The target is a bacterial type II toxin-antitoxin system toxin of the RelE/ParE family.

Target sequence: MTYQIIVRPEAAREIQDAFDWYEEKSEGLGLEFLRAADACLAGIKRSPLASPIVHEQIRRALLRRFPYALFYLVQAESIIVLACFHVKRHPVDWMRRIQAKPGL

Starting minibinder: MAKKIYKELKKIQKEIIKQLLENNGKATIKATLSDGTKIDLEVEAEVEDVKKGELEPKKVKLESKIPRHLLMFLLGFKDYSQ

The two are predicted to dock like this:
């Protein structure tokens, strides 16, 4: 079965914010971050249930080379990307953000 | 090489936005990046969304093989779907 990937608006904004931050540090670095995010999404699509659950049904997958993680749910035929957070972000902050949207 | 490609992609993204605003929500891009990547892309979006700085494509027709992460950049990070 092939899952559709759905990126919530908040997650898309977080990915764009990270991209912008890296581009401000070095031109082209944001594009490398985006490549890592896309590779992470491809891995999630390939093995949706392999990533550890971090809260309720929400799973976390780490990006390679960048200290960010994607948070997602697996539903019927869809993978719902809820958030993209820096790994050092305080757990209370990202838990509150994720818990505030129990569905789509 | 990533730096040069990024600059080329920024110019293309600006052209997409310009065409969407000028052509009632329709844009067509045919270009070849300096690494040989061919872009042959048709995009439709709501003009009012684009005016707000929110690119949310309604329809995308792709006639070339473009790396997915470059397509994500060009289309505003909002559509990771197939």
């Amino acid at each position: 079965m092939t899952y559709q990937i759905i990126v919530r608006p908040e997650a898309a904004r977080e990915i764009q914010d990270a991209f912008d931050w890296y581009e401000e540090k070095s031109e082209g670095l944001g594009l490398e971050f985006l490549r890592a995010a896309d590779a992470c999404l491809a891995g999630i699509k390939r093995s949706p249930l392999a990533s550890p659950i971090v809260h309720e049904q929400i799973r976390r997958a780490l990006l390679r080379r960048f200290p960010y993680a994607l948070f997602y749910l697996v539903q019927a035929e869809s993978i719902i990307v809820l958030a993209c957070f820096h790994v050092k972000r305080h757990p209370v902050d990202w838990m509150r953000r994720i818990q505030a949207k129990p569905g789509l | 090489m990533a730096k040069k490609i990024y600059k080329e992609l920024k110019k293309i993204q600006k052209e997409i936005i310009k065409q969407l605003l000028e052509n009632n929500g329709k844009a067509t891009i045919k270009a070849t990046l300096s690494d040989g990547t061919k872009i042959d892309l048709e995009v439709e979006a709501e003009v009012e969304d684009v005016k707000k700085g929110e690119l949310e494509p309604k329809k995308v027709k792709l006639e070339s093989k473009i790396p997915r992460h470059l397509l994500m950049f060009l289309l505003g990070f909002k559509d990771y779907s197939q």

Every structure here is predicted, and every binding outcome is computed from those models rather than measured.

Q: What does His69Asp/Phe73Leu, in the binder's third helix, do?

A: It is predicted to weaken binding, so the starting design remains the parent sequence, the best so far. Binder His69 lies against target Leu34 and Arg35, and binder Phe73 against target Phe19. The mutant cannot be placed reliably. Losing these rings may cost packing, but neither swap is tested alone.

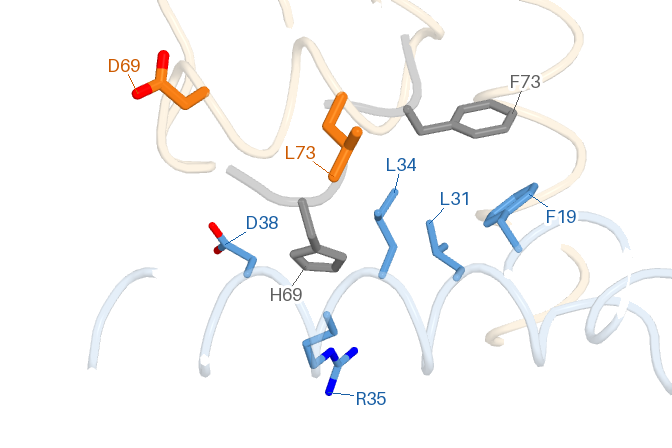
His69Asp/Phe73Leu overlaid on the parent's pose near target Phe19, Leu34 and Arg35, with old side chains gray, new ones orange and target residues blue. Throughout, dashed lines are the polar contacts of just the one model drawn; the discussion ignores those that don't recur across predictions.

Q: How does Tyr6Asn, in the binder's first helix, fare?

A: It is expected to enhance affinity and is carried forward. Tyrosine rests against target Phe19, Glu23 and Glu27, whereas asparagine hydrogen-bonds to Glu23 and touches Glu27 and Leu31. A small amide may suit this acidic patch. Binder Phe77 also trades target Gln16 and Leu34 for Ala37.

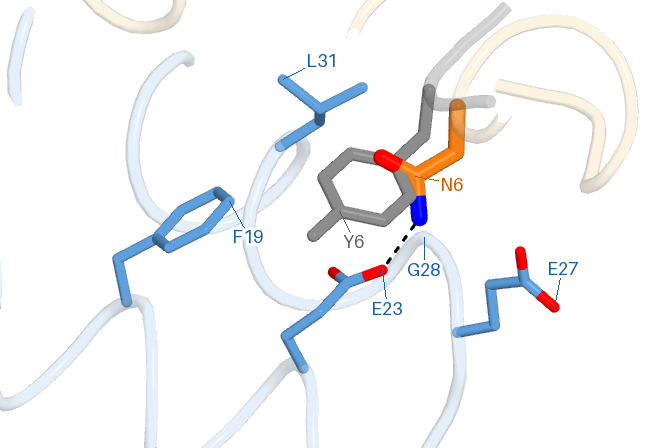
Tyr6Asn beside target Phe19, Glu23, Glu27 and Leu31.

Q: What about Asn6Arg/Val47Ile/Glu54Lys/Met72Trp?

A: This mutant is expected to be a weaker binder and is dropped. Binder Arg6 replaces the hydrogen bond with salt bridges to target Glu23 and Glu27. In the third helix, Trp72 reaches target Ala37 and Leu41 as well as Asp38, methionine's only partner. Binder positions 47 and 54 make no lasting contact. These plausible interactions do not explain the loss.

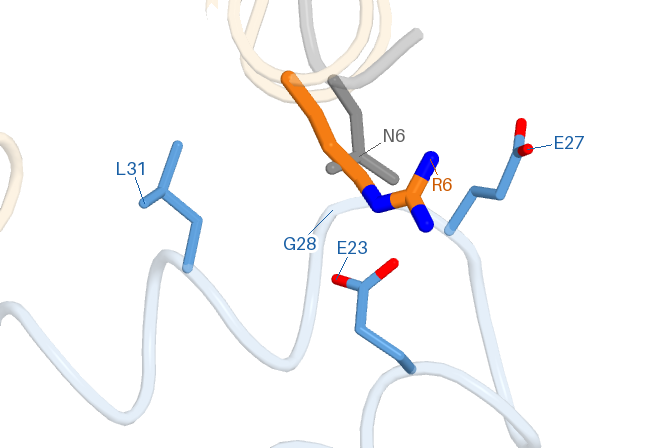
Asn6Arg beside target Glu23 and Glu27.

Q: What follows from Asp79Pro/Ser81Asp, in the binder's C-terminal loop?

A: The pair is predicted to strengthen binding and joins the parent sequence. The salt bridge to target Lys45 passes from binder position 79 to 81, while Pro79 keeps contact with target Ile5 and adds Val7 and Leu41. Together, the swaps may add nonpolar packing without sacrificing the charge pair. Binder Phe77 now meets target Gln16 and Phe19.

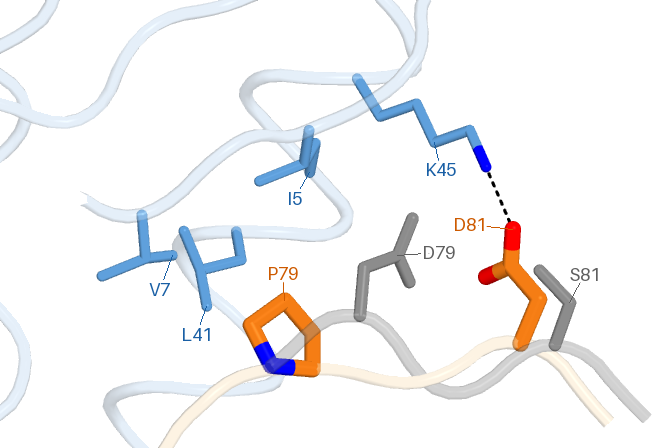
Asp79Pro/Ser81Asp with target Ile5, Val7, Leu41 and Lys45.

Q: How does Asn6Arg/Glu54Phe/Phe77Pro/Pro79Asp compare with this parent?

A: It is predicted to be strongly deleterious and is discarded. No dependable pose emerges. The swaps remove binder Glu54's salt bridge to target Arg13, disturb binder positions 6 and 79, and take away the Phe77 ring that the loop lays against target Ile15, Gln16, Phe19 and Leu34. Any of these could matter.

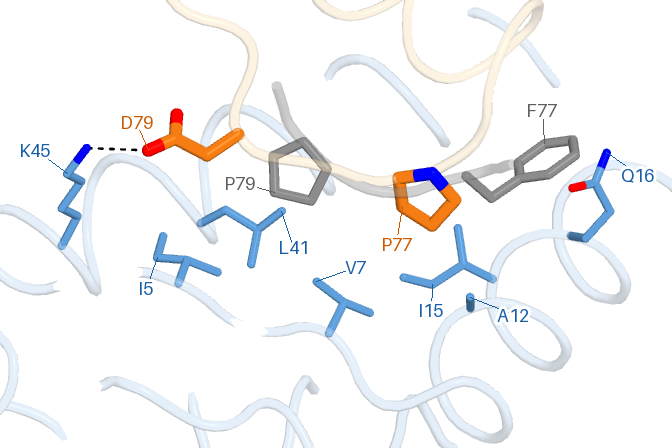
Phe77Pro/Pro79Asp near target Ile5, Ile15, Gln16 and Lys45.

Q: What is the effect of Lys3Tyr/Glu56Val/His69Trp/Phe77His?

A: It is expected to reduce affinity sharply, so the parent stays. All four original residues touch the target, including binder Lys3 at target Glu27 and binder Glu56 at target Pro9. Extra bulk at 69 or polarity at 77 might fit poorly, but the mutant's placement is uncertain.

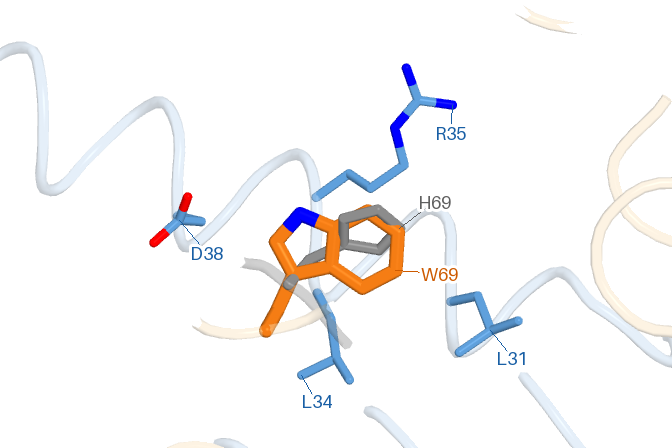
His69Trp near target Leu34, Arg35 and Asp38.

Q: What happens with Ala2Lys/Phe77Pro?

A: Binding is predicted to weaken greatly, and neither swap is kept. The model finds no convincing arrangement. Binder Ala2, in the first helix, has no stable target partner, so suspicion falls on the loss of Phe77's aromatic packing.

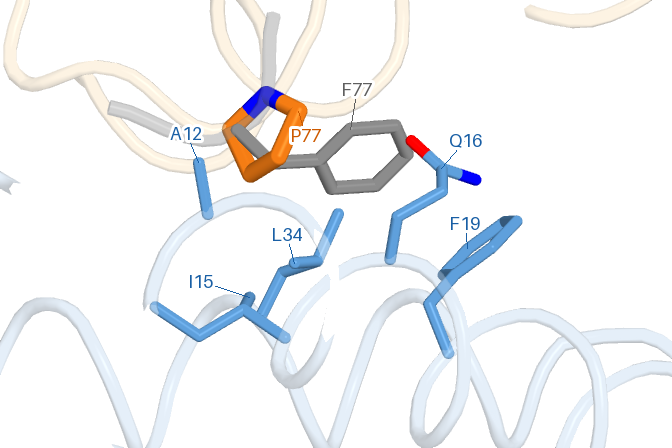
Phe77Pro near target Ile15, Gln16, Phe19 and Leu34.

Q: And with Met72Trp/Phe77Pro?

A: This pair is predicted to be neutral, leaving the parent sequence unchanged. The binder shifts: position 72 leaves target Asp38 for Ile15, Leu34 and Leu41, while Pro77 settles against target Ala12, Ile15 and Gln16. The large indole may cover hydrophobic surface that phenylalanine vacates. Binder Lys10 gains a salt bridge to target Glu27, but binder Arg68 approaches the like-charged target Lys45.

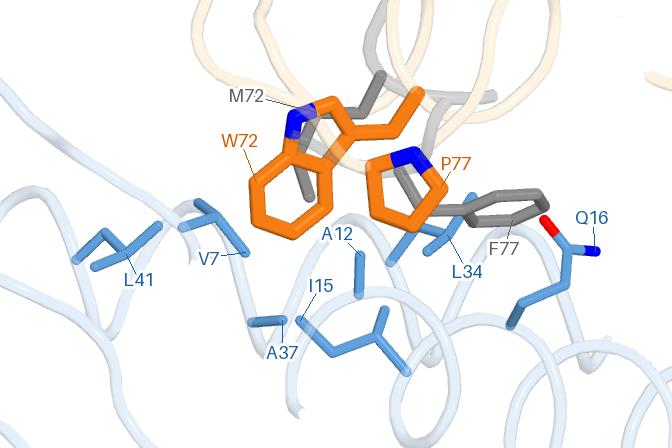
Met72Trp/Phe77Pro with target Ala12, Ile15, Leu34 and Leu41.

Q: What does Asn6Asp/Lys10Arg, in the first helix, do?

A: A much weaker binder is expected, and it is set aside. In the parent, Asn6 hydrogen-bonds to target Glu23, which binder Lys10 only grazes. Aspartate might be repelled by target Glu23 and Glu27, though there is no trustworthy pose to show it.

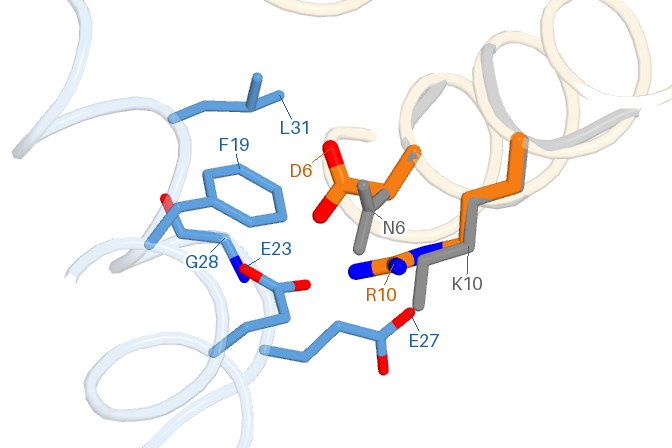
Asn6Asp/Lys10Arg overlaid on the parent's pose near target Glu23 and Glu27.

Q: How does Phe77Pro behave alone?

A: It is predicted to weaken binding greatly and is not adopted. Proline touches target Ala12 and Ile15 but misses Gln16, Phe19 and Leu34, and binder Lys78 and Pro79 both lose target Val7. Since adding Met72Trp brings this mutant level with the parent, tryptophan appears to compensate for the missing ring.

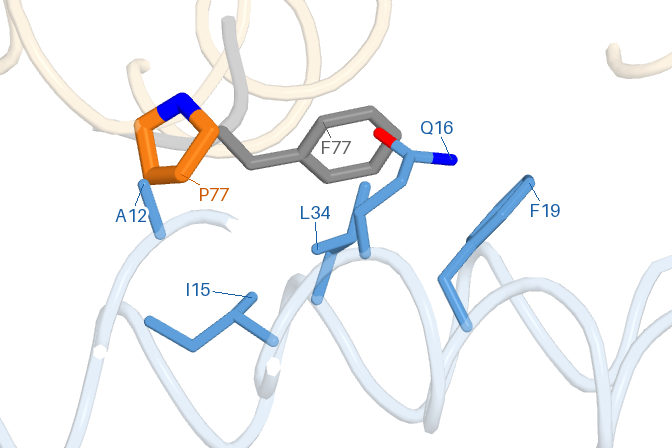
Phe77Pro with target Ala12, Ile15, Phe19 and Leu34.

Q: What comes of Glu56Gln/Met72Leu/Phe77His/Lys78His?

A: Affinity is expected to fall steeply, so the parent stands. Besides replacing Phe77, the mutant alters binder contacts from Glu56 to target Pro9, Met72 to target Asp38, and Lys78 to target Val7 and Ala12. Its binding mode is unresolved, as is the cause.

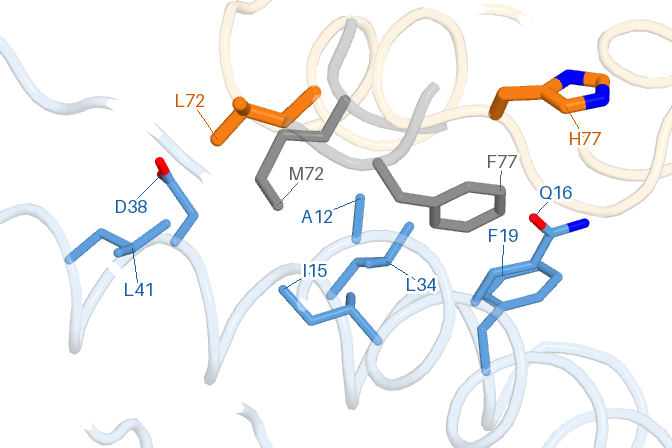
Met72Leu/Phe77His overlaid on the parent's pose near target Ile15, Phe19 and Asp38.

Q: How does Thr28Ser/Phe77Pro fare?

A: It is predicted to be highly deleterious and is dropped. No reliable complex is modelled. Binder Thr28, in the first strand, makes no persistent target contact, so serine there probably does nothing to replace Phe77's packing.

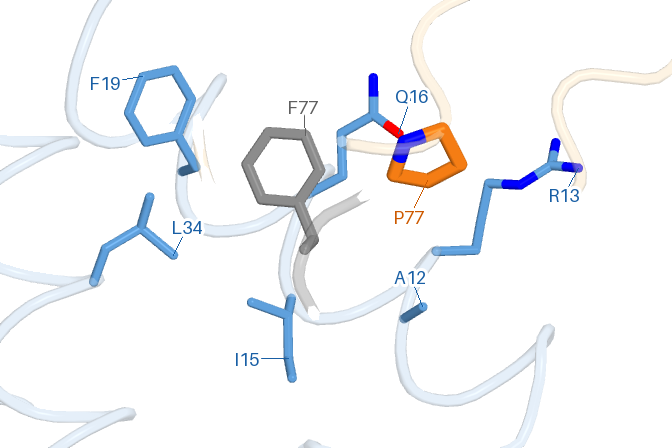
Phe77Pro overlaid on the parent's pose near target Ile15, Phe19 and Leu34.

Q: What about Lys10Arg/Leu70Ile?

A: These swaps are expected to reduce affinity markedly and are not kept. Binder Arg10 gains a salt bridge to target Glu23, but Ile70, in the third helix, loses leucine's contact with target Leu31. Binder Phe77 also slips from target Gln16, Phe19 and Leu34 to Val7 and Ala37. The disrupted packing may outweigh the new charge pair.

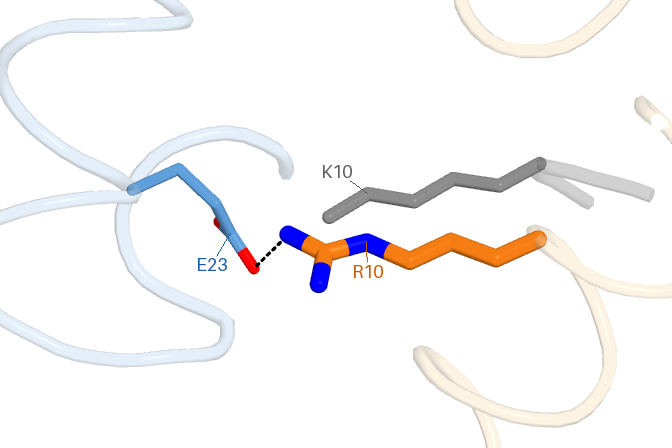
Lys10Arg beside target Glu23.

Q: What is the result of Asn6Ser/Arg68Lys?

A: The mutant is expected to be a far weaker binder, and the parent remains. Both swaps alter polar links: binder Asn6's hydrogen bond to target Glu23, and the salt bridge from Arg68, in the third helix, to target Asp38. Shorter side chains may reach poorly, but the pose is too uncertain to tell.

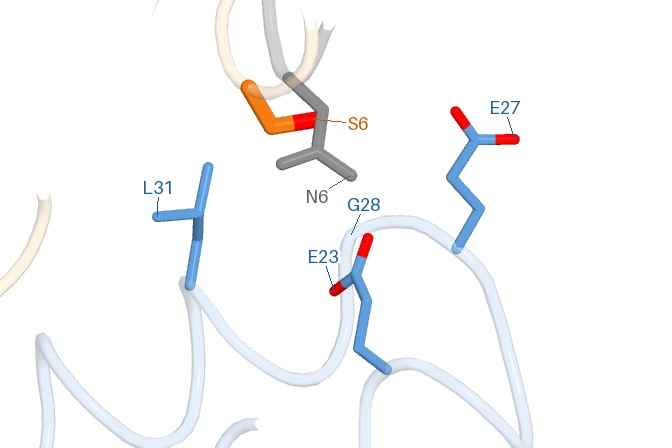
Asn6Ser overlaid on the parent's pose near target Glu23 and Glu27.

Q: What does Phe77Gln do?

A: It is predicted to weaken binding severely and is discarded. The binder finds no well-defined position. A polar amide is probably a poor substitute for a ring lying against target Ile15, Phe19 and Leu34.

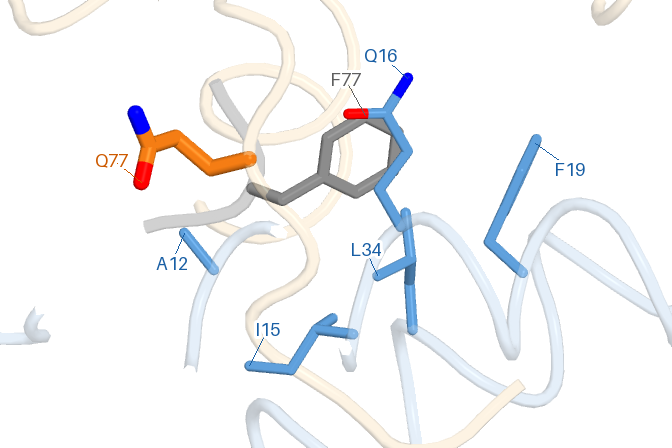
Phe77Gln overlaid on the parent's pose near target Ile15, Phe19 and Leu34.

Q: And Phe77Leu?

A: This too is predicted to be strongly deleterious and is left behind. Leucine is nonpolar, yet gives no credible pose. Hydrophobicity alone therefore seems insufficient: with Met72 present, the site may need phenylalanine's size and flat face.

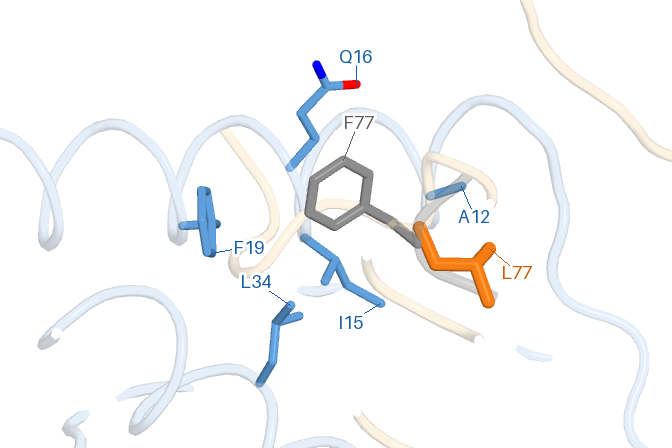
Phe77Leu overlaid on the parent's pose near target Ile15, Phe19 and Leu34.

Q: How does Arg68Lys behave alone?

A: It is expected to reduce affinity greatly, so arginine stays. The charge is preserved, but the complex cannot be modelled with confidence. Arginine's reach and forked guanidinium group may engage target Asp38 in a way lysine cannot. This swap could also account for the Asn6Ser/Arg68Lys result.

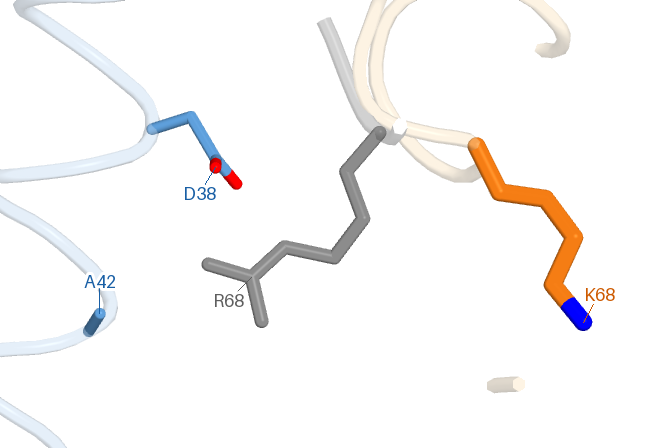
Arg68Lys near target Asp38 and Ala42.

Q: What happens with Leu9Gln/Arg68Gln/Phe77His/Asp81Pro?

A: Much weaker binding is predicted, and the parent holds. The swaps remove the binder's charged partners for target Asp38 and Lys45, and put polar groups where binder Leu9 meets target Leu31 and binder Phe77 meets target Phe19. With no settled pose, all remain suspects.

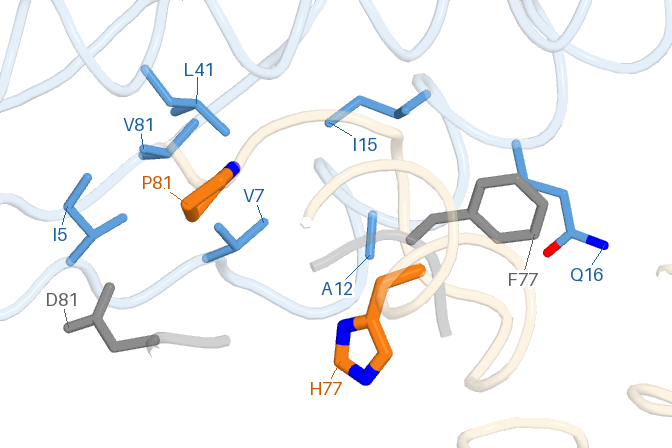
Phe77His/Asp81Pro overlaid on the parent's pose near target Ile5, Ile15 and Gln16.

Q: What is the effect of Asn6Tyr/Met72Trp/Phe77Pro/Lys78Gln?

A: It is predicted to strengthen binding greatly and becomes the parent sequence. The binder shifts, with Trp72 lying against target Val7, Ile15, Leu34 and Leu41, and Pro77 against target Ala12, Ile15 and Gln16. Binder Tyr6 keeps the hydrogen bond to target Glu23 and also covers Glu27 and Gly28. Binder Gln78 only brushes target Val7, while binder His69 gains a backbone hydrogen bond with target Asp38.

Met72Trp/Phe77Pro alone is predicted to be neutral, so the gain appears to need Asn6Tyr, Lys78Gln or both. Asparagine beats tyrosine in the starting design, which suggests that the preference at position 6 may depend on the pose.

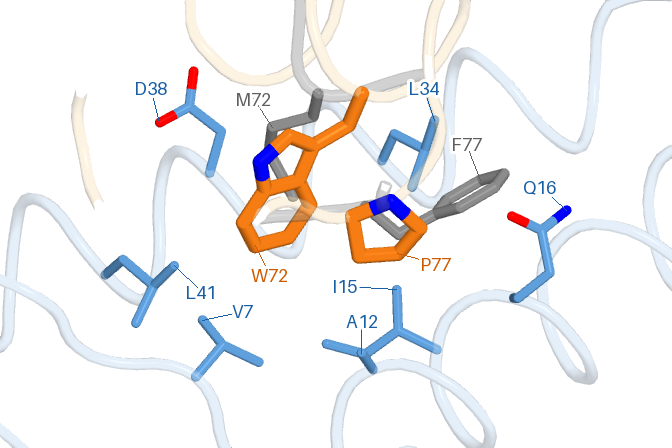
Met72Trp/Phe77Pro with target Val7, Ala12, Ile15, Leu34 and Leu41.

The best design overall carries Met72Trp/Phe77Pro/Lys78Gln/Asp79Pro/Ser81Asp, with its original Tyr6 restored, and is expected to be a far stronger binder than the start.

Final sequence: MAKKIYKELKKIQKEIIKQLLENNGKATIKATLSDGTKIDLEVEAEVEDVKKGELEPKKVKLESKIPRHLLWFLLGPQPYDQ

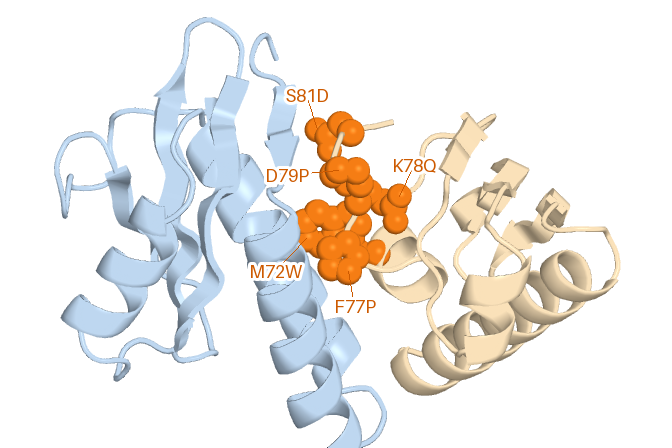
The final complex, with the target pale blue, the binder pale orange and side chains that differ from the start as orange spheres.

The predictions favor a large aromatic side chain on the hydrophobic surface around target Ile15 and Leu34. Binder Phe77 can supply it, or Trp72 can when paired with Pro77. Binder Phe73 extends that cover to target Phe19 and Leu31. At the edges, they favor arginine at binder position 68 for target Asp38, with His69 alongside, and an uncharged hydrogen-bonding residue at position 6 for target Glu23. In the binder's tail, they favor Pro79, which makes a backbone hydrogen bond with target Val7, together with an acidic residue at 81 for target Lys45.

They disfavor replacing binder Phe77 without Trp72 to compensate, and exchanging Arg68 even for lysine. Extra salt bridges to target Glu23 and Glu27 do not by themselves signal better predicted binding, so each swap is best judged together with its neighbors and the packing it preserves.